Reading an antibody interface with a single-stranded DNA-binding protein

The starting design is an antibody Fv whose heavy and light chains sit side by side on the strands and loops of a single-stranded DNA-binding protein from Pseudomonadota. All structures and binding effects here are computational predictions, with no experimental measurement behind them.

Target sequence: MGLNKFLFTGNLTRDAEIASTTGDRARALIRLAVNDVWTDEQGQRHERANFFNITVWGSDAENAAKYLGKGSLIFVEGRLASTEWEKDGEKRYGTDLVATQIQYVDTKKPGSDNA

Starting design: VH: QVQLQQSGAELVKPGASVKLSCKASGYNFIRYDIYWVKQRPGQGLEWIGEILRLLDLTNFNEKFKSKATLTVDKSSSTAYMQLSSLTSEDSAVYYCTREYYLAYWGQGTLVTVSA VL: DIQMTQSPASLSVSVGETVTITCRASENILIYLAWYQQKQGKSPQLLVYAASKLADGVPSRFSGSGSGTQYSLKINSLQSEDFGSYYCQHDVTNPLTFGGGTKLEIK

In silico complex, binder last:
């Protein structure tokens, strides 16, 4: 048995939206910016954004689509799932990030337009 | 009546830089980011990137990271893209488009790089 | 990068016919797929988003379908204003990528 966990704090880069409702439970992507910030030896501040797609299922997907708009700050934990499939005789590899728990830290309403 | 009005065509020499503009109207400019897209004949459409204004972060296609610099001027609701170190490969029509399924497009700016 | 492969690259058809354009993604894009129409000399215009939802103002003769890696755009009873180029595009991960396009011409 191995440890399989990711932990992110970050902001949504787009409104969360339901991707699928067919045949099963709801599925959505949370598109998250996780910002690395550090200060070098000279006192200069540096930033680097990492962008992740996180798959969310079921009621978590429905709630995310309802409450998490672009710019919302969340804490998310989940698991990595490796994927492998063949296309045109060649193996293809991927990694899914699947949320298991989401804390809504500072929400912004989806689809709001002040115009 | 969302509108994206782009600057006029550019004829430039190799090695130069050019700055393209995209003025937005008819919606809350702060709420929705501007994407930039390149179209060359025979090469189709390529997404260049965006500035995530609410987060002060950039989200670039890695291919264009060293080629393009994206900025915004909130007071004039205008997005800018500067293309540097121009080569013939940079000759294209450049579009600005508003995120959320790219429902709104500017009219395009033709950039021609010629010796 | 997710590669989007469109077929056919071009079609020559008559007004009133029904056409189907396909788009295959190199990875599962769930349903985060859009279709665009571009008339010669004009900007692209959104036709379909989320694989199957019509954009505002798009005639009902357009329909999108598909899931996973295989998607289609269908145009029933083609009109003269439907000739032009069509592009699919995924919106799952950086970079967003487009298909190579399908040029729809009058026969």
């Amino acid at each position: 048995m191995g440890l399989n966990k990711f932990l992110f704090t970050g902001n949504l880069t787009r409104d969360a939206e339901i991707a699928s409702t067919t045949g099963d439970r709801a599925r959505a992507l949370i598109r998250l910016a996780v910002n690395d910030v550090w200060t070098d030896e000279q006192g200069q501040r540096h930033e680097r954004a990492n962008f992740f797609n996180i798959t969310v299922w079921g009621s978590d997907a429905e709630n995310a689509a309802k409450y998490l708009g672009k710019g919302s700050l969340i804490f998310v934990e989940g698991r990595l799932a490796s994927t492998e499939w063949e296309k045109d005789g060649e193996k293809r590899y991927g990694t899914d990030l699947v949320a298991t728990q989401i804390q809504y830290v500072d929400t912004k309403k989806p689809g709001s337009d002040n115009a | 009546q969302v509108q994206l009005q782009q600057s006029g065509a550019e004829l430039v020499k190799p090695g130069a830089s050019v700055k393209l503009s995209c003025k937005a109207s008819g919606y809350n400019f702060i709420r929705y980011d501007i994407y930039w897209v390149k179209q060359r004949p025979g090469q189709g459409l390529e997404w260049i990137g965006e500035i995530l204004r609410l987060l002060d972060l950039t989200n670039f296609n890695e291919k264009f990271k060293s080629k393009a610099t994206l900025t915004v001027d909130k007071s004039s609701s205008t997005a800018y893209m500067q293309l540097s170190s121009l080569t013939s490969e940079d000759s294209a029509v450049y579009y600005c488009t508003r995120e959320y399924y790219l429902a709104y497009w500017g009219q395009g700016t033709l950039v021609t790089v010629s010796a | 990068d997710i590669q989007m492969t469109q077929s056919p690259a071009s079609l020559s058809v008559s007004v009133g016919e029904t056409v189907t354009i396909t788009c295959r993604a190199s990875e599962n894009i769930l349903i985060y797929l859009a279709w665009y129409q571009q008339k010669q000399g004009k900007s692209p215009q959104l036709l379909v988003y989320a694989a199957s939802k019509l954009a505002d103002g798009v005639p009902s003769r357009f329909s999108g379908s598909g899931s996973g890696t295989q998607y289609s755009l269908k145009i029933n009873s083609l009109q003269s204003e439907d000739f032009g180029s069509y592009y699919c595009q995924h919106d799952v991960t950086n970079p967003l990528t487009f298909g190579g396009g399908t040029k729809l011409e009058i026969k």

Numbering runs sequentially along each chain. Heavy Asp33 and Glu99 form salt bridges with target Lys70, and heavy Arg31 forms one with target Asp15. Light Asp91 pairs with target Arg14 and Arg31. Heavy CDR-H2 rests on target Asn11, Thr13 and Phe51, while light CDR-L1 covers target Ala19 and Leu29. The starting design is the current lead until another comes out ahead, and only then are mutations carried forward.

Problem 1: Heavy Tyr27 grazes target Asp113 and Ala115. Light Leu30 rests on target Arg27, and light Tyr32 covers target Ala19 and Leu29 while hydrogen bonding to nearby backbone. What follows from heavy Y27K with light L30E and Y32F?

Solution: The design is predicted to diminish binding sharply, and no reliable pose emerges. The new charges look complementary to their neighbours, but may not repay the lost packing.

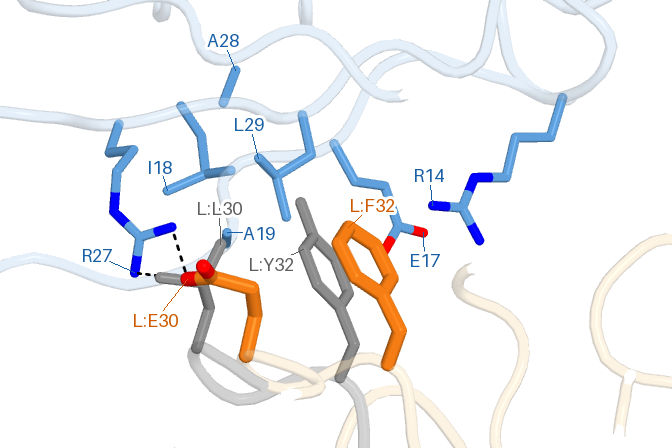
Light Y32F and L30E near target Glu17, Ala19, Arg27 and Leu29, with old side chains gray, new ones orange and target residues blue. Dashes in these pictures mark polar contacts in a single prediction; the description keeps to bonds found in a majority of the models.

Problem 2: Heavy Arg31 and Asp33 pair with target Asp15 and Lys70, while light Asn28 has no steady partner. How do heavy R31L and D33N fare with light N28P?

Solution: They come out far behind in the prediction, with the placement uncertain. Removing the charges from two salt bridges is a likely cause, though proline could also distort CDR-L1.

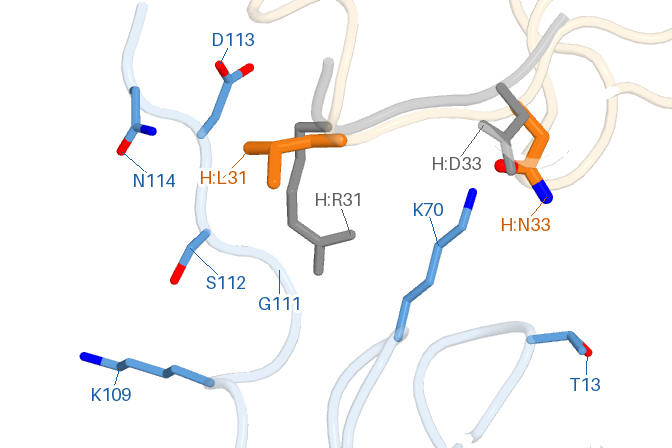
Heavy R31L and D33N, laid onto the earlier pose near target Lys70 and Asp113.

Problem 3: Heavy Glu99 pairs with target Lys70, light Asp91 pairs with target Arg14 and Arg31, and light Leu96 brushes that Arg14. What do heavy E99L and light D91L and L96K do?

Solution: The combination is predicted to be strongly deleterious and yields no dependable complex. Stripping two acids from a basic patch and adding a lysine probably spoils the charge match.

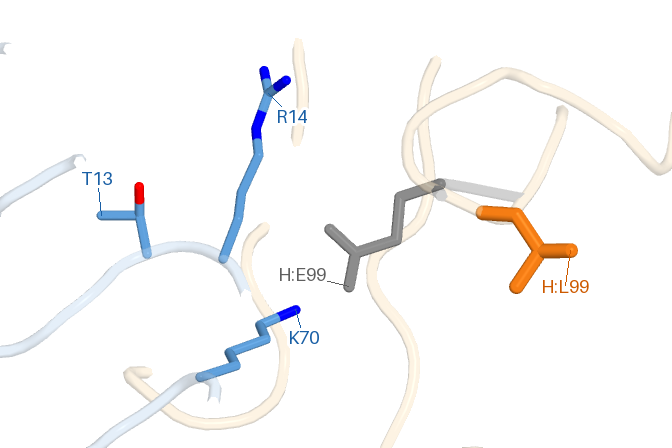
Heavy E99L, laid onto the earlier pose beside target Thr13, Arg14 and Lys70.

Problem 4: Heavy Leu55 touches target Asn11, and heavy Asp56 has no lasting contact. Light Tyr32 hydrogen bonds to the backbone of target Glu17 and Leu29. What about heavy L55F and D56N with light Y32F?

Solution: This design is predicted to boost binding and becomes the current lead. Heavy Phe55 spreads across target Asn11, Thr13 and Ala33, while heavy Asn56 stays free. Light Phe32 gives up the hydrogen bonds but packs against target Glu17, Ala19 and Leu29. Elsewhere, heavy Tyr100 gains a hydrogen bond to target Asp15, and light Asp91 loses its salt bridge to target Arg31. Broader packing plausibly outweighs the losses, and light Y32F alone seems unlikely to explain design 1.

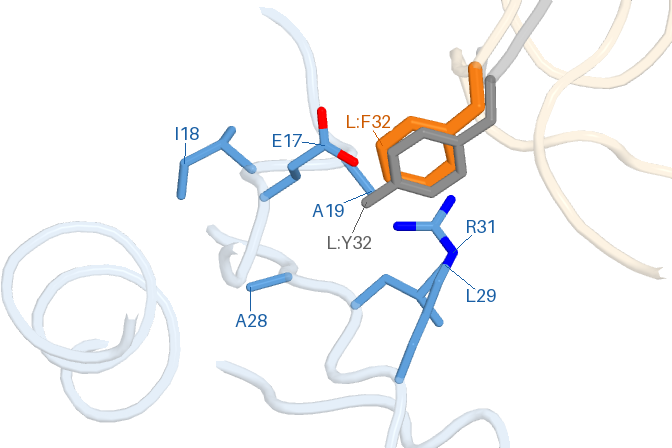
Light Y32F beside target Glu17, Ala19 and Leu29.

Problem 5: Heavy Tyr27 now has no steady contact, heavy Tyr32 skims target Lys70, Gly111 and Ser112, and heavy Leu52 lies on target Phe51. Where do heavy Y27F, Y32W and L52R leave the design?

Solution: It falls far behind the current lead in the prediction. With no trustworthy pose, the contacts cannot identify the mutation responsible.

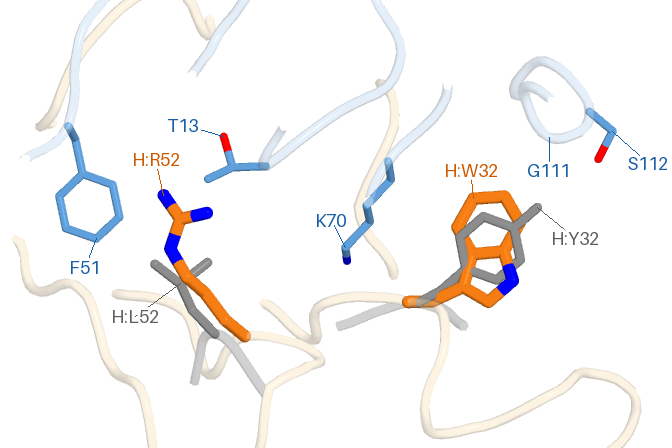
Heavy Y32W and L52R, laid onto the earlier pose near target Phe51, Lys70 and Ser112.

Problem 6: Heavy Tyr101 hydrogen bonds to target Glu17, light Phe32 covers target Ala19 and Leu29, and light Asp91 pairs with target Arg14. What happens with heavy Y101F and light F32G and D91N?

Solution: A steep loss of binding is predicted, and the model cannot place the antibody with confidence. A hydroxyl, a ring and a charge disappear together, and each may matter.

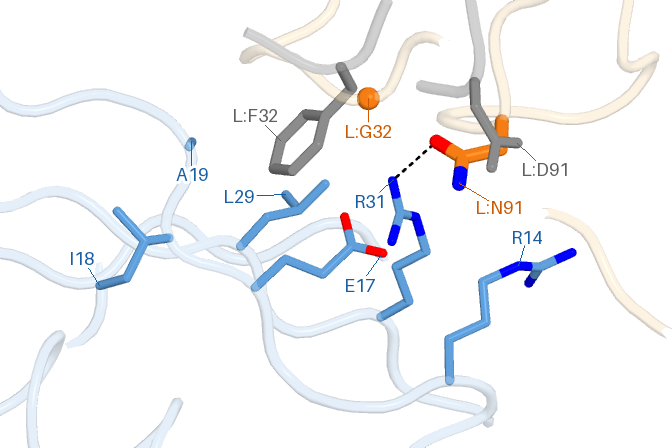
Light F32G and D91N near target Arg14, Ala19, Leu29 and Arg31.

Problem 7: Heavy Leu54 leans on target Lys70, light Ala55 just reaches target Ala115, and light Val92 bonds through its backbone to target Asn53. How does heavy L54I do with light A55M and V92E?

Solution: The set is predicted to be highly deleterious, leaving the pose unresolved. Isoleucine branches nearer the backbone than leucine and might fit poorly, but the contacts offer no clear explanation.

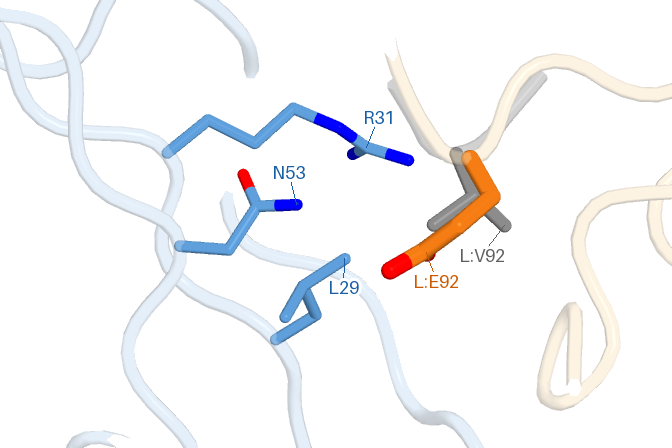
Light V92E, laid onto the earlier pose near target Leu29, Arg31 and Asn53.

Problem 8: Heavy Tyr32 lightly contacts target Lys70, Gly111 and Ser112, heavy Leu102 has no stable partner, and light Asp56 rests against target Ala115. What comes of heavy Y32T and L102F with light D56T?

Solution: These mutations are predicted to diminish binding greatly, and no convincing arrangement appears. Residues with little target contact may still support the loops, so shrinking one and enlarging another could be disruptive.

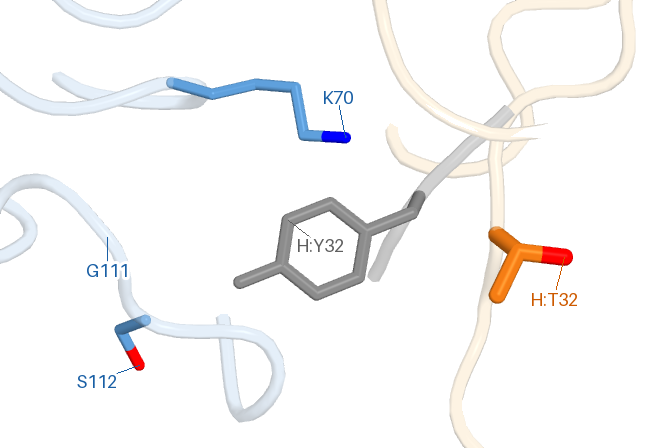
Heavy Y32T near target Lys70, Gly111 and Ser112.

Problem 9: Light Asn28 lacks a steady contact, light Asp56 touches target Ala115, and light Asp91 pairs with target Arg14. What is the effect of light N28Y, D56S and D91E?

Solution: The design comes out far behind in the prediction, without a credible pose. Glutamate keeps the charge but is longer, so reach may matter at light 91, although the other mutations could be responsible.

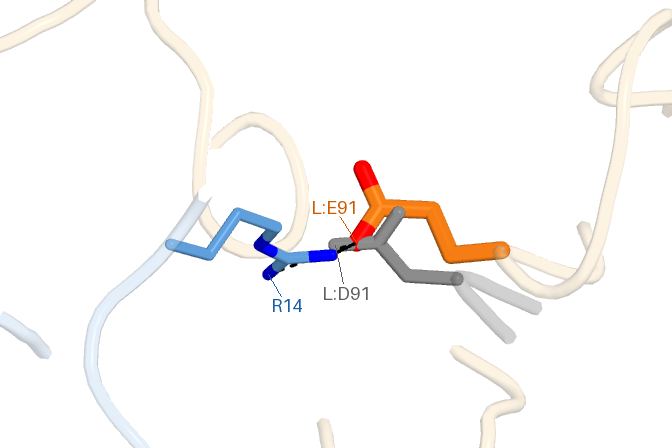
Light D91E beside target Arg14.

Problem 10: Heavy Tyr100 packs against target Arg14 and hydrogen bonds to target Asp15. Light Ile31 sits on target Ala19, and the backbone of light Val92 bonds to target Asn53. What do heavy Y100P and light I31F and V92Y bring?

Solution: Together they are predicted to be deleterious. Light Tyr92 adds packing on target Leu29 and Asn53, but heavy Pro100 touches only target Asn114, and light Phe31 shifts to target Ser20. Heavy Tyr35 loses its hydrogen bond to target Arg14, and light Asp91 sits near the like charge of target Glu17. The damage around this target loop probably outweighs the added packing.

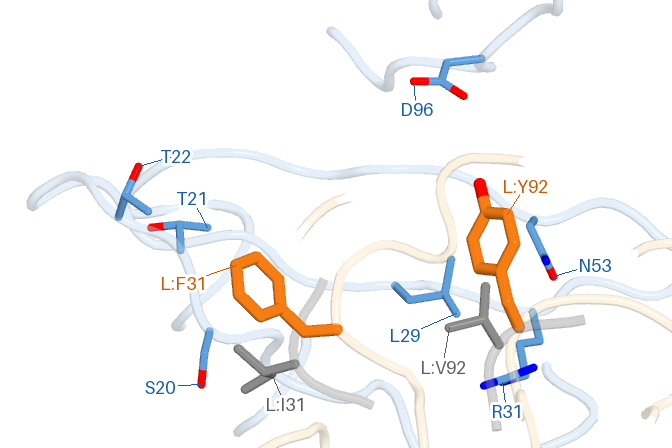
Light V92Y and I31F near target Ser20, Leu29, Arg31 and Asn53.

Problem 11: Heavy Arg31 pairs with target Asp15, heavy Tyr101 bonds to target Glu17, and light Ala55 grazes target Ala115. What results from heavy R31Q and Y101N with light A55W?

Solution: Predicted binding diminishes severely, and the docking is uncertain. The amides stay polar but may lack the charge or reach to engage these target acids, and tryptophan may crowd its site.

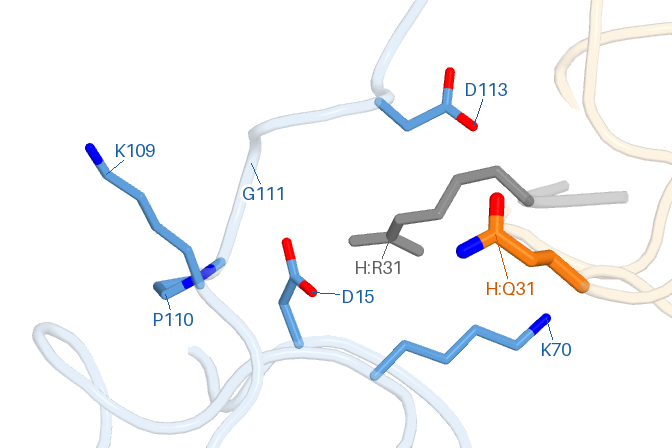
Heavy R31Q near target Asp15, Lys70 and Asp113.

Problem 12: Heavy Leu57 contacts target Ala49, heavy Tyr100 engages target Arg14 and Asp15, and light Phe32 covers target Glu17, Ala19 and Leu29. How do heavy L57A and Y100G fare with the reversion light F32Y?

Solution: They come out behind in the prediction. Light Tyr32 regains a bond to the backbone of target Leu29, and light Asp91 pairs with target Arg31 again, but neither new heavy residue holds a contact. As in design 10, losing heavy Tyr100 is a plausible cost.

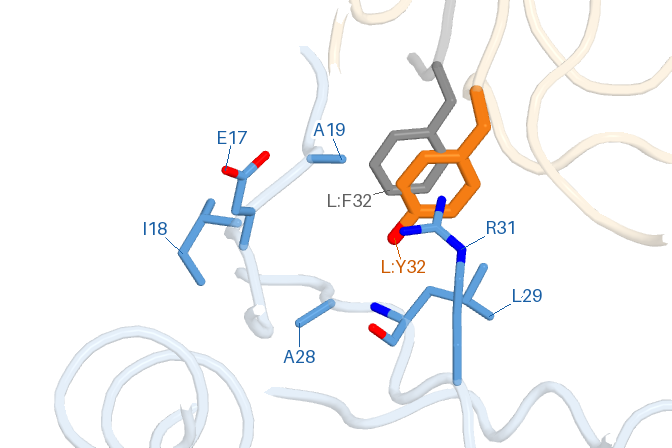
Light F32Y beside target Glu17, Ala19, Leu29 and Arg31.

Problem 13: Heavy Glu99 and light Asp91 form salt bridges with target Lys70 and Arg14, and light Ile31 touches target Ala19. What follows from heavy E99Q with light I31L and D91F?

Solution: The prediction is strongly deleterious, with no well-defined complex. The same two acids vanish as in design 3, again suggesting that the basic patch needs negative partners.

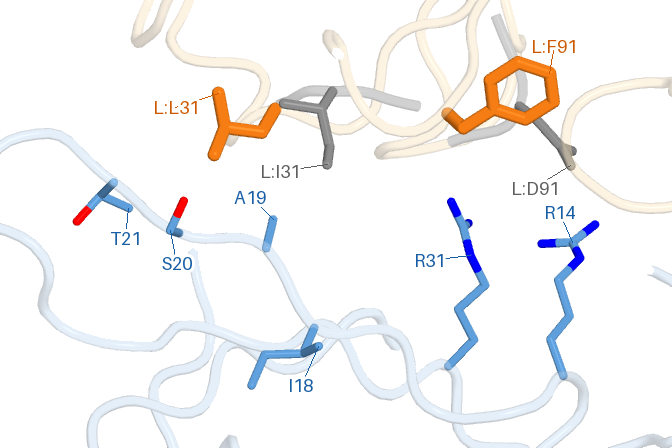
Light I31L and D91F near target Arg14, Ala19 and Arg31.

Problem 14: Heavy Tyr32 skims target Lys70, Gly111 and Ser112, heavy Arg53 has no steady partner, and heavy Leu57 contacts target Ala49. What about heavy Y32W, R53L and L57A?

Solution: The trio is predicted to be beneficial and becomes the current lead. Heavy Trp32 hydrogen bonds to target Asp113, heavy Ala57 brushes target Phe51, and heavy Leu53 stays free. Heavy Tyr100 shifts from target Arg14 and Asp15 to Glu17. The new tryptophan bond may help, as may removing a positive charge near a basic surface, but no mutation is tested alone.

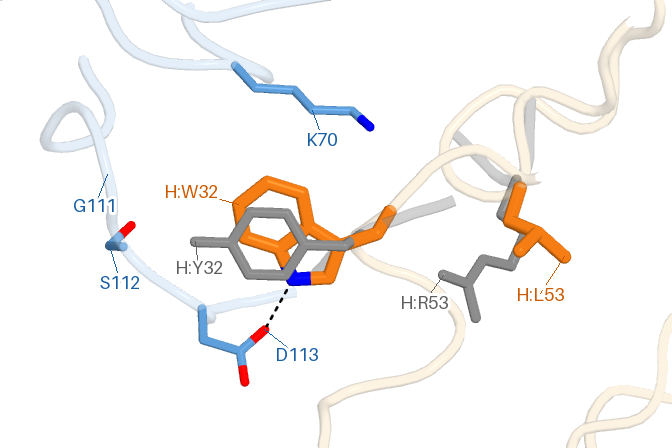
Heavy Y32W and R53L near target Lys70, Ser112 and Asp113.

Problem 15: Heavy Phe55 spans target Asn11, Thr13 and Ala33, light Glu27 rests on target Trp85, and light Ile31 on target Ala19. What do heavy F55I and light E27F and I31T do?

Solution: They are predicted to diminish binding. Light Phe27 still meets target Trp85, and light Thr31 bonds to the backbone of target Ala19. Heavy Ile55, however, reaches only target Asn11, as leucine did, suggesting that this patch suits a broad ring.

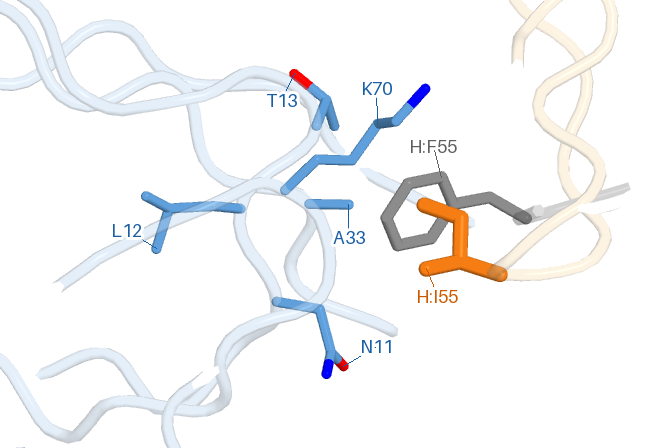
Heavy F55I near target Asn11, Thr13 and Ala33.

Problem 16: Heavy Tyr27 grazes target Asp113, heavy Leu52 packs against target Thr13 and Phe51, and light Lys53 has no regular contact. How do heavy Y27F and L52R fare with light K53R?

Solution: This design comes out far behind in the prediction. The antibody shifts, heavy Arg52 keeps only target Phe51, and heavy Asn59 and light Leu30 lose packing. Heavy Phe27 still grazes target Asp113, light Arg53 stays free, and the cause of the shift is unclear.

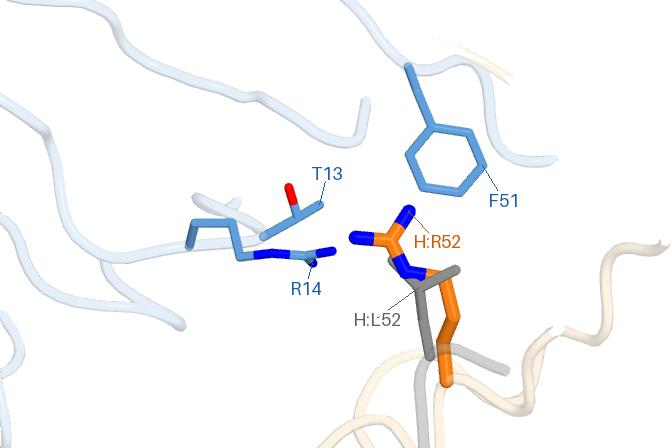
Heavy L52R near target Thr13, Arg14 and Phe51.

Problem 17: Heavy Leu52 lies on target Thr13 and Phe51, the backbone of light Val92 bonds to target Arg31 and Asn53, and light Pro95 has no steady contact. What happens with heavy L52R and light V92N and P95S?

Solution: The mutations are predicted to boost binding and are carried forward. Heavy Arg52 packs on target Phe51, light Asn92 keeps the backbone bond to target Asn53, and light Ser95 remains free. Heavy Arg31 gains packing on target Ser112, and heavy Tyr101 engages target Glu17, so the benefit may be indirect. Since heavy L52R is tolerated here, heavy Y27F becomes the likelier shared culprit in designs 5 and 16.

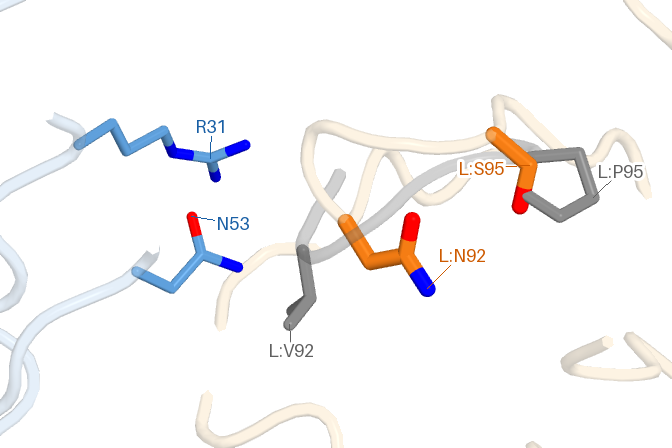
Light V92N and P95S near target Arg31 and Asn53.

Design 17 is the best overall, far ahead of the start in the prediction and with a confidently modelled interface. It carries heavy Y32W, L52R, R53L, L55F, D56N and L57A, and light Y32F, V92N and P95S.

Final design: VH: QVQLQQSGAELVKPGASVKLSCKASGYNFIRWDIYWVKQRPGQGLEWIGEIRLLFNATNFNEKFKSKATLTVDKSSSTAYMQLSSLTSEDSAVYYCTREYYLAYWGQGTLVTVSA VL: DIQMTQSPASLSVSVGETVTITCRASENILIFLAWYQQKQGKSPQLLVYAASKLADGVPSRFSGSGSGTQYSLKINSLQSEDFGSYYCQHDNTNSLTFGGGTKLEIK

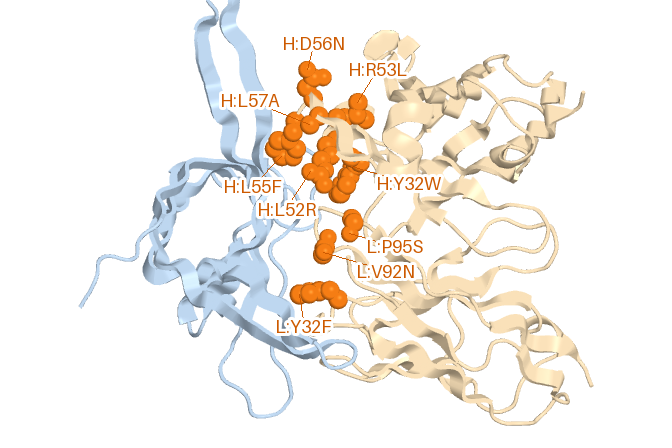
The final complex, with the target pale blue, the binder pale orange and side chains that differ from the start as orange spheres.

Because mutations come in groups, each preference is an inference. The predictions favor acids at heavy 33 and 99 facing target Lys70, and aspartate at light 91 facing target Arg14. They favor tyrosines at heavy 100 and 101 along target Asp15 and Glu17, with heavy Arg31 and Trp32 against target Lys70 and the Ser112 to Asn114 stretch. Phenylalanine suits heavy 55, over target Asn11, Thr13, Ala33 and Phe51, and light 32, over target Ala19 and Leu29. Light 92 holds target Asn53 through its backbone, and asparagine is accommodated there.

The predictions argue against neutralizing those acids, trimming the interface rings or replacing heavy Arg31. They also favor keeping heavy Tyr27: it makes little contact, yet every design that changes it falls far behind.